# Designing an antibody Fv against phosphoribosylamine–glycine ligase

The target is phosphoribosylamine–glycine ligase from Pseudomonadota, possibly a single domain of it.

Target sequence: MKVLVIGSGGREHALAWRIGKSKRVSKVFVAPGNAGTAQDANLTNIAANGVAEWLAFAKEEKIDLTVVGPRRRWPPA

Starting Fv sequence: VH: EVQLVQSGAEVKKPGESLKISCKGSGYGVNEFSIGWVRQMPGKGLEWMGIISLEDSDTRYSPSFQGQVTISADKSISTAYLQWSSLKASDTAMYYCARGFSTSGPFNFWGQGTLVTVSS VL: DIQMTQSPSSLSASVGDRVTITCRASQSVSSYLNWYQQKPGKAPKLLIYAADTLKSGVPSRFSGSGSGTDFTLTISSLQPEDFATYYCQQTRSSPWTFGQGTKVEVK

Predicted complex (target, then binder):
């Protein structure tokens, strides 16, 4: 299962790290992430900003689950 | 879906002008940047530059600065590459490309425009 | 500018071989390193991004590794459709330079 976490804060990093511990998860992306997520070997930063870029990435890379931070909304697909 | 459709092949003589196009489509297309890549016959890929369709912010490789003009028309989601005076050394395949993001890998490529410049 | 140097420039291989191609950056690009495959007459195709992330739909025999300045593309068991030219590209800083390419030919 591929997971995309939207955000750049420590809260999103902690969430992404916890998600990455699940055996059902094969890949965790963070958009845009931060320096901490860039240093985490189990997380991959994607330089994607805004709904258009997040949707394009999620569709093309067949993301199974997108997690959005508290101040962001994922639009209906 | 994302698609990049380039204008057709060109056969030109030295000294002529040329403007080739790359039309993008898909959700939020004007929020992305279009890059241009040259491939001379039998040679590798060369990054020429990139333009934001949103605000026309343009960056050139130093190797191409002053040699070509990259421009865009946001109203039709199209990027352009143009020469004011073609040279035989401009003979190459020209690709446009964009990624999932403005600075991401090039996941979407146009079909290429072959430009042939000969006397 | 960040120079990207690939090794080797070409190689001959047989179906089933393990193929390894390296890419070296003149300064750190962190993990902003992509690998492309190109067949004659076709546009390049993205294989690997972020140094080691396999693009969706690309066969698992392809893998990438490395960070900083030294990167490797590996094909674990070469297939007939893998004879092509491979390019690395950094996207850490403009200009987003490509390596010179590695041609993988039938032995």
């Amino acid at each position: 299962m591929k997971v995309l976490v939207i955000g750049s804060g420590g809260r999103e990093h902690a969430l992404a790290w916890r998600i990455g511990k699940s055996k059902r998860v094969s890949k965790v992306f963070v958009a845009p992430g931060n320096a901490g997520t860039a240093q985490d070997a189990n997380l991959t930063n994607i330089a994607a900003n805004g709904v258009a870029e997040w949707l394009a990435f999620a569709k093309e890379e067949k993301i199974d689950l997108t997690v959005v931070g508290p101040r962001r909304r994922w639009p209906p697909a | 879906e994302v698609q990049l459709v380039q204008s057709g092949a060109e056969v030109k003589k030295p000294g002529e002008s040329l403007k080739i196009s790359c039309k993008g489509s898909g959700y939020g297309v004007n929020e992305f940047s279009i890059g241009w890549v040259r491939q001379m016959p039998g040679k590798g890929l060369e990054w020429m530059g990139i333009i934001s369709l949103e605000d026309s912010d343009t960056r050139y490789s130093p190797s191409f600065q002053g040699q070509v003009t990259i421009s865009a028309d946001k109203s039709i989601s199209t990027a352009y590459l143009q020469w004011s005076s073609l040279k035989a050394s401009d003979t190459a395949m020209y690709y446009c490309a964009r990624g999932f993001s403005t600075s991401g890998p090039f996941n979407f490529w146009g079909q290429g425009t072959l430009v042939t410049v000969s006397s | 500018d960040i120079q990207m140097t690939q090794s080797p420039s070409s190689l001959s291989a047989s179906v089933g071989d393990r193929v390894t191609i390296t890419c070296r950056a003149s300064q750190s690009v962190s993990s902003y390193l992509n690998w492309y495959q190109q067949k004659p007459g076709k546009a390049p195709k993205l294989l690997i991004y972020a140094a080691d992330t396999l693009k969706s739909g690309v066969p698992s025999r392809f893998s990438g590794s490395g960070s900083g300045t030294d990167f490797t593309l590996t094909i674990s068991s070469l297939q007939p459709e893998d004879f092509a030219t491979y390019y690395c590209q950094q996207t850490r800083s403009s200009p987003w330079t490509f390596g010179q390419g590695t041609k993988v030919e039938v032995k």

Every structure and binding outcome described here comes from computation rather than experiment.

## The heavy-chain loops and CDR-L2

Candidate 1 makes the changes H:Tyr27→His and L:Ser56→Gly (H: and L: mark the binder's heavy and light chains, target residues have no prefix, and each chain is numbered sequentially). Due to this pair, the predicted interaction is weaker than that of the starting design, which remains the running best. H:Tyr27 originally rests against Leu55, while L:Ser56 lies against Glu61 and hydrogen-bonds to it through its backbone. The variant cannot be placed reliably, but histidine offers less nonpolar surface, and glycine may loosen the backbone that makes the bond.

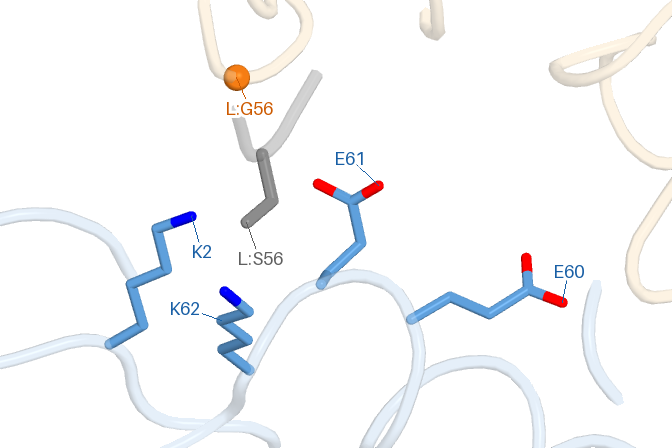
L:Ser56→Gly near target Glu60, Glu61 and Lys62, with the old side chain gray, the new one orange and target residues blue. Only one of the repeated predictions is pictured each time, with dashes for its possible hydrogen bonds; a bond that most other predictions lack is treated as absent in the text.

Candidate 2 combines H:Phe32→Ala, H:Phe100→Tyr and H:Thr102→Tyr. In simulations, it is predicted to bind less favorably than the running best. In the starting design, H:Phe32 covers Ala52, Glu53 and Ala56, H:Phe100 meets Phe57, Glu60 and Glu61, and the H:Thr102 backbone bonds to Glu53. With no dependable pose, the cause is uncertain, though alanine would leave much of that first helical patch uncovered.

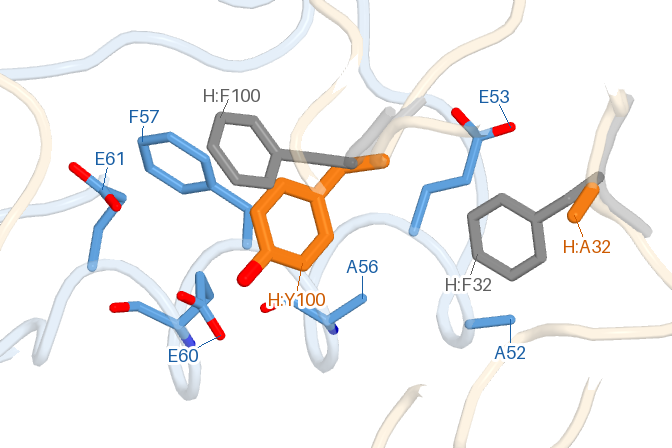
H:Phe100→Tyr and H:Phe32→Ala overlaid on the earlier pose, beside target Ala52, Glu53, Ala56, Phe57, Glu60 and Glu61.

Candidate 3, with H:Ser101→Asn and H:Phe108→Glu, is predicted to bind more loosely than the running best. H:Ser101 originally bonds to the Ala47 backbone and contacts Ala48 and Glu53, and H:Phe108 sits against Glu60. The new arrangement is unresolved, but a carboxylate next to Glu60 would plausibly be repelled.

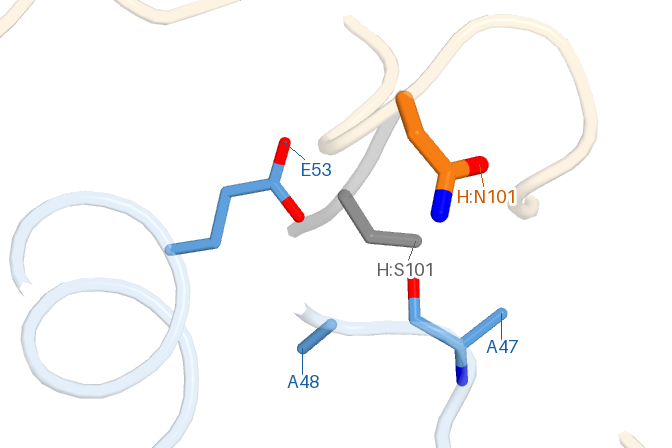
H:Ser101→Asn overlaid on the earlier pose, near target Ala47, Ala48 and Glu53.

## The target helix from Ala52 to Glu61

Candidate 4 pairs H:Phe100→Tyr with L:Thr53→Ser. Given these changes, the model expects improved binding, and this becomes the running best. Tyrosine keeps the ring's contacts with Phe57, Glu60 and Glu61 and adds a hydrogen bond to Glu61, a sensible fit where aromatic and acidic surfaces adjoin. L:Ser53 still bonds to Lys27 and contacts Phe29, though it nestles less against the lysine, and H:Ser101 loses Ala48. The tyrosine also appeared in candidate 2, so a setback for a group need not count against each member.

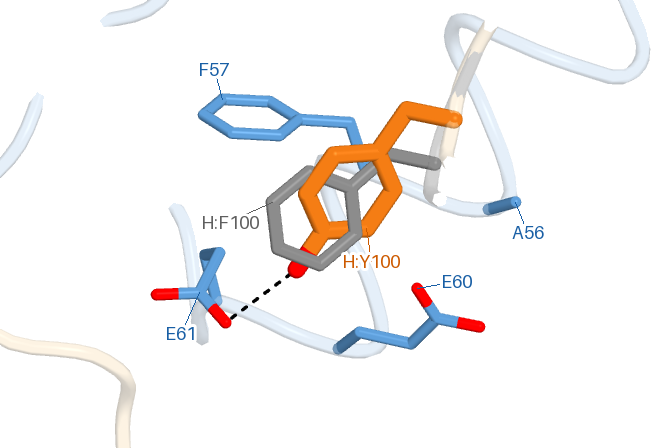
H:Phe100→Tyr beside target Ala56, Phe57, Glu60 and Glu61.

Candidate 5 introduces H:Gly28→Leu, H:Phe32→Leu and H:Ser101→Asn. Under this variant, interaction with the target is predicted to be favored, and all three changes carry forward. Where glycine made no lasting contact, H:Leu28 covers Ala52 and Ala56, whose small side chains leave room for a larger hydrophobic partner. H:Leu32 keeps Ala52 and Glu53 but gives up Ala56, and H:Asn101 trades the Ala47 bond for one from its own backbone to Glu53. H:Tyr27 gains Ala56 and Lys59, while H:Tyr100 shifts from Glu60 and Glu61 toward Ala48. Fuller coverage of the helix may explain the gain.

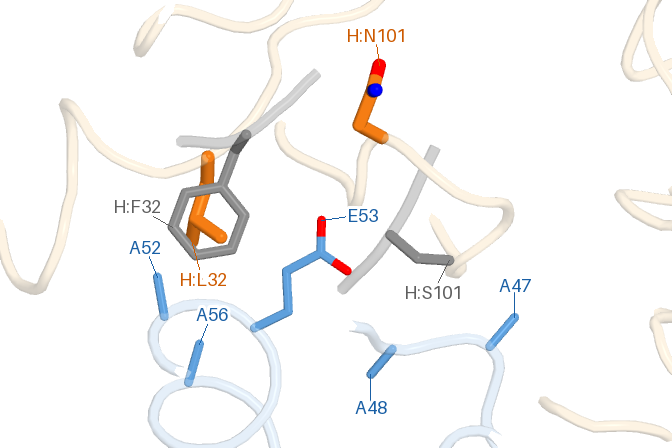
H:Phe32→Leu and H:Ser101→Asn among target Ala47, Ala48, Ala52, Glu53 and Ala56.

Candidate 6 carries H:Leu32→Phe, H:Arg98→Asn, H:Phe108→Gln and L:Ser30→Tyr. Its predicted engagement with the target fades sharply, and it is set aside. In the running best, H:Arg98 forms a salt bridge with Glu60, H:Phe108 flanks the same glutamate, H:Leu32 meets Ala52 and Glu53, and L:Ser30 only grazes Ala38. No trustworthy pose emerges, but removing both the charge and the ring beside Glu60 is a plausible cause.

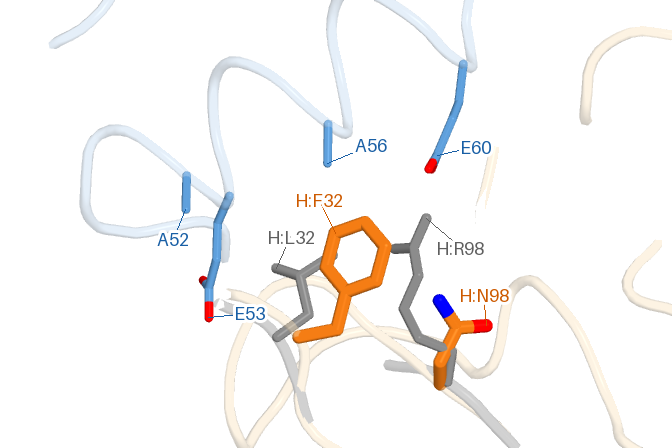
H:Leu32→Phe and H:Arg98→Asn overlaid on the earlier pose, near target Ala52, Glu53, Ala56 and Glu60.

## The light-chain edge and the periphery

Candidate 7 makes the changes H:Glu54→Lys, L:Ser31→Lys, L:Tyr32→Ala and L:Asp52→Ser. Due to these, the modelled interaction is reinforced, giving a new running best. The local contacts do not explain this. H:Lys54 stays clear of the target, L:Lys31 merely brushes Ala38, L:Ala32 loses the tyrosine's contact with Ala47, and L:Ser52 gives up a salt bridge to Lys27. Elsewhere, H:Leu28 loses Ala56 and L:Lys55 its bridge to Glu61, while H:Tyr100 leaves Ala48 to contact Ala56 and bond to Glu60. That shift may help, as may a more positive binder facing an acidic helix.

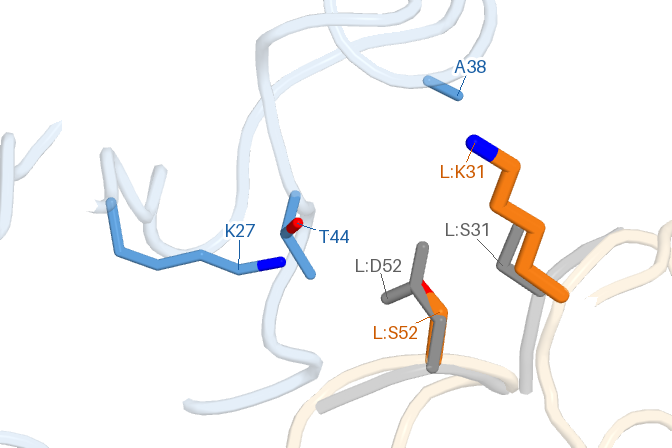
L:Asp52→Ser and L:Ser31→Lys near target Lys27, Ala38 and Thr44.

Candidate 8 combines H:Phe108→Tyr, L:Ser52→Tyr, L:Ser53→Gly and L:Ser56→Gly. In simulations, its predicted binding is far less favorable than that of the running best. The changes affect the ring beside Glu60, the serines skimming Lys27, and the backbone bond from L:Ser56 to Glu61. The variant's contacts are uncertain, but two glycines could make CDR-L2 too flexible. L:Ser56→Gly also featured in candidate 1, again in company.

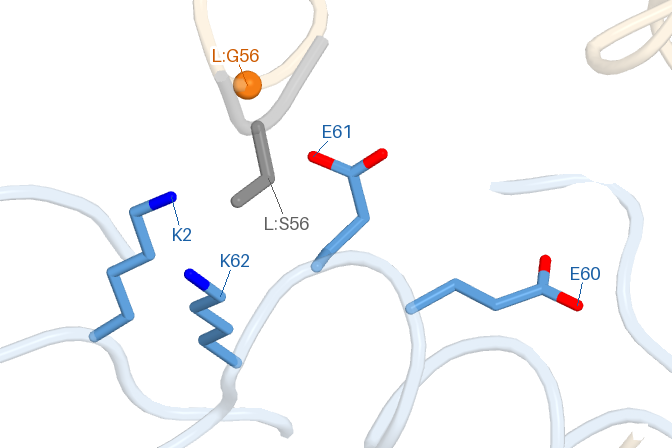
L:Ser56→Gly near target Lys2, Glu60, Glu61 and Lys62.

Candidate 9, with H:Gly104→Ser and L:Trp96→Ser, is predicted to bind more tightly and takes over as the running best. Neither original residue holds a steady contact, and of the replacements only H:Ser104 reaches the target, faintly, at Ala47. H:Tyr100 gains a hydrogen bond to the Phe57 backbone while lying less closely against Glu60, and H:Leu32 loses Ala52. The benefit may be indirect, through the seating of CDR-H3.

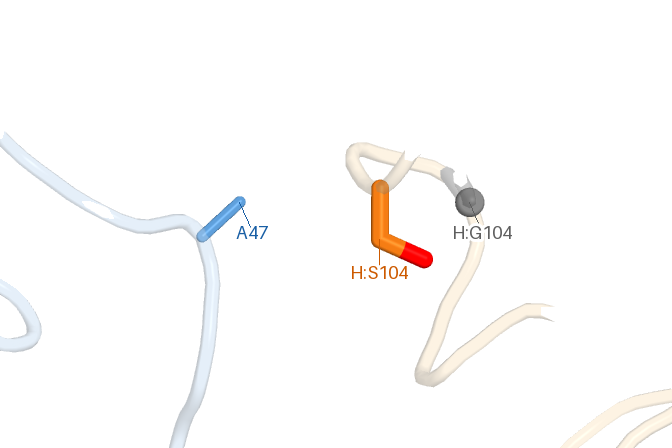
H:Gly104→Ser beside target Ala47.

## CDR-H1 and side-chain shape

Candidate 10 pairs H:Leu28→Ile with L:Leu54→Tyr. Given these changes, the model expects diminished binding, so neither is kept. H:Leu28 spans Ala52 and Ala56 in the running best, whereas isoleucine, which branches closer to the backbone, reaches only Ala52. L:Tyr54 grazes Glu61 just as leucine does, and H:Tyr100 loses its bond to the Phe57 backbone. Shape appears to matter as well as hydrophobicity.

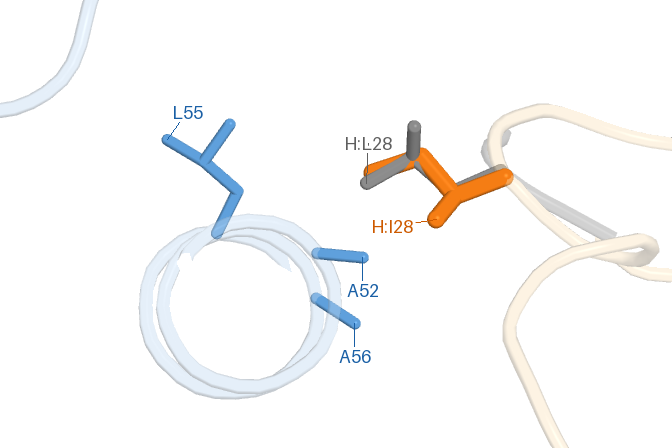
H:Leu28→Ile beside target Ala52, Leu55 and Ala56.

Candidate 11 introduces H:Tyr27→Arg and H:Phe108→Lys. Under this variant, the predicted interaction is strongly disfavored. Arginine abandons the tyrosine's contacts with Leu55, Ala56 and Lys59, perhaps repelled by the lysine. H:Lys108 does form a salt bridge with Glu60, and H:Leu32 gains Ala56, but H:Tyr100 and H:Asn107 lose their hydrogen bonds to Glu60, and the Phe57 backbone bond goes too. A new salt bridge seems poor compensation for the ring contacts and bonds lost.

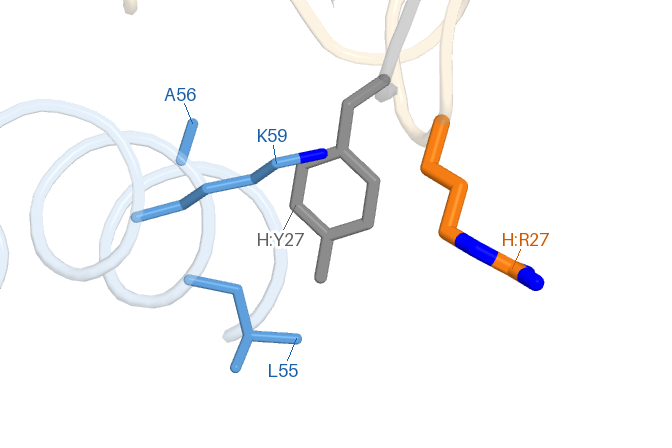
H:Tyr27→Arg near target Leu55, Ala56 and Lys59.

Candidate 12 carries H:Leu32→Ile and L:Ser53→Thr. Its modelled engagement falls steeply below that of the running best. L:Thr53 settles against Phe29, which serine only skims, but H:Ile32 loses the leucine's contact with Glu53. H:Tyr27 also leaves Leu55, H:Leu28 leaves Ala52, and the H:Arg98 bridge to Glu60 breaks. H:Tyr100 gains Ala48 and H:Asn107 lies closer to Glu60, yet the wider losses suggest that CDR-H1 no longer sits well on the helix.

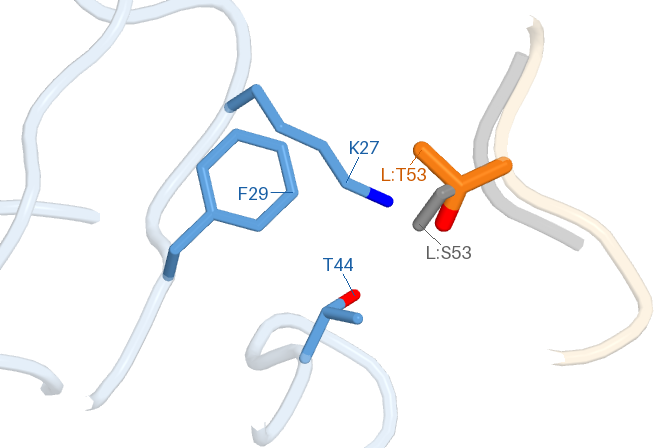
L:Ser53→Thr near target Lys27, Phe29 and Thr44.

## CDR-H3 and its neighbors

Candidate 13 makes the changes H:Ser104→Thr, H:Asn107→Arg and L:Ser94→Leu. Due to these, the predicted interaction is strengthened, and this becomes the running best. Where asparagine offers a hydrogen bond to Glu60, the longer, charged H:Arg107 bridges both Glu60 and Glu61 and lies along Phe57. H:Thr104, with its extra methyl group, firms up the contact with Ala47, while L:Leu94 remains away from the target. H:Tyr100 closes on Glu60 again, and H:Tyr27 loses Leu55. Arginine is the most persuasive contributor, although it is not tested alone.

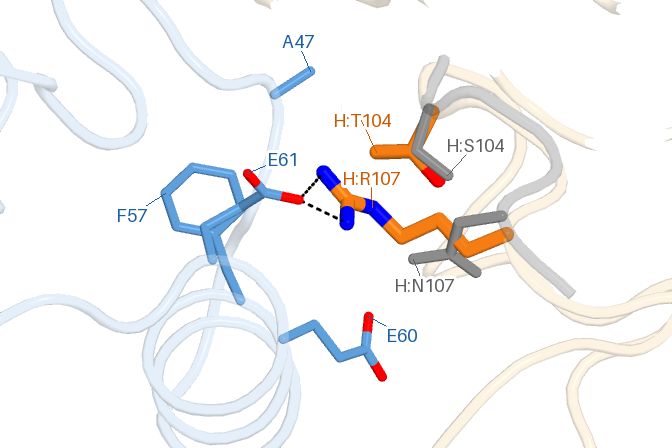
H:Asn107→Arg and H:Ser104→Thr with target Ala47, Phe57, Glu60 and Glu61.

Candidate 14 combines H:Leu28→Phe, H:Leu32→Val, L:Tyr49→Val and L:Ser53→Pro. In simulations, it is predicted to bind much less favorably than the running best. There, H:Leu28 covers Ala52, Leu55 and Ala56, and H:Leu32 meets Glu53. The framework residue L:Tyr49 spans Phe29, Ile46, Phe57 and Glu61, and bonds to that glutamate. The variant has no reliable placement, but valine could supply neither the tyrosine's reach nor its hydroxyl, and proline may distort CDR-L2.

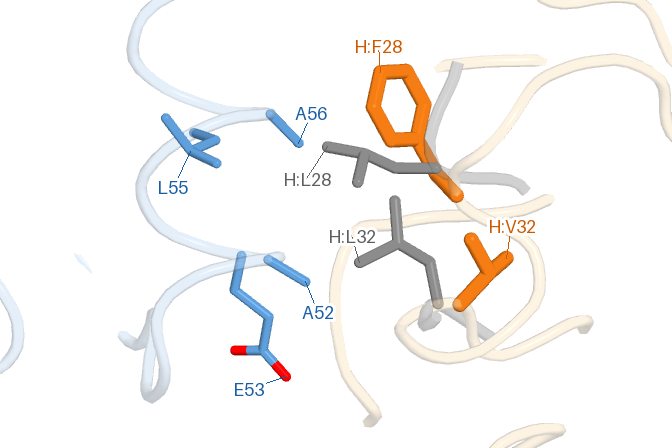
H:Leu28→Phe and H:Leu32→Val overlaid on the earlier pose, beside target Ala52, Glu53, Leu55 and Ala56.

Candidate 15, with H:Leu28→His, H:Asn101→Thr and H:Ser103→Asp, is predicted to bind far more loosely than the running best. In that design, H:Asn101 bonds to both the Ala47 backbone and Glu53, and H:Ser103 brushes Ala47. The new pose is too uncertain to read. Threonine may be unable to span those partners, histidine is more polar than leucine against the nonpolar patch, and aspartate adds negative charge toward an acidic surface.

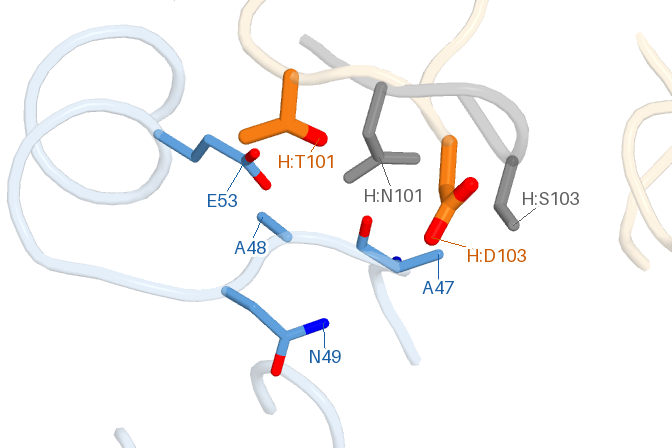
H:Asn101→Thr and H:Ser103→Asp overlaid on the earlier pose, near target Ala47, Ala48, Asn49 and Glu53.

## What the target wants from a binder

Candidate 13 is the best design overall, accumulating the changes of candidates 4, 5, 7 and 9 beneath its own. Its predicted binding is far better than that of the starting Fv, and its interface is modelled with confidence.

Final Fv sequence: VH: EVQLVQSGAEVKKPGESLKISCKGSGYLVNELSIGWVRQMPGKGLEWMGIISLKDSDTRYSPSFQGQVTISADKSISTAYLQWSSLKASDTAMYYCARGYNTSTPFRFWGQGTLVTVSS VL: DIQMTQSPSSLSASVGDRVTITCRASQSVSKALNWYQQKPGKAPKLLIYAASSLKSGVPSRFSGSGSGTDFTLTISSLQPEDFATYYCQQTRSLPSTFGQGTKVEVK

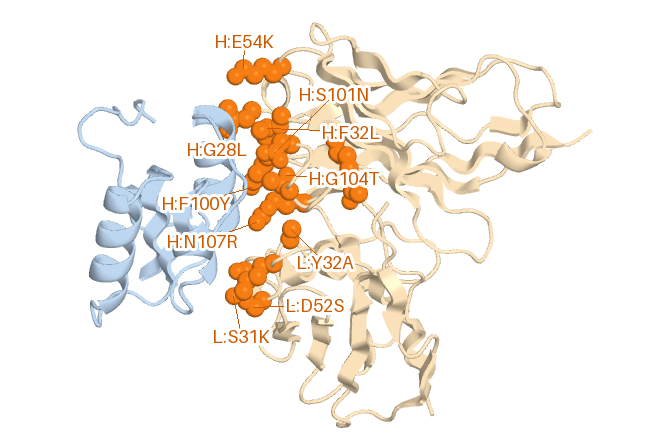
The final complex, with the target pale blue, the binder pale orange and side chains that differ from the start as orange spheres.

The predictions favor a binder that covers the helix from Ala52 to Glu61. Its acidic end, Glu60 and Glu61, suits long cations and hydrogen-bond donors: H:Arg98, H:Arg107, the tyrosines H:Tyr27 and H:Tyr100, and the L:Ser56 backbone. Rings belong here too, with H:Phe108 against Glu60, H:Tyr100 against Phe57, and L:Tyr49 across Phe29, Ile46 and Phe57.

The nonpolar patch of Ala52, Leu55 and Ala56 favors H:Leu28, with H:Leu32 alongside at Glu53. Compact polar residues, H:Asn101 and H:Thr104, suit Glu53 and the Ala47 loop. The salt bridge to Lys27 appears dispensable.

The predictions argue against replacing H:Tyr27, H:Phe108 or L:Tyr49, against β-branched residues in place of the CDR-H1 leucines, against glycine or proline in CDR-L2, and against new acids in CDR-H3. Because every candidate carries several changes, each of these preferences is an inference from combinations.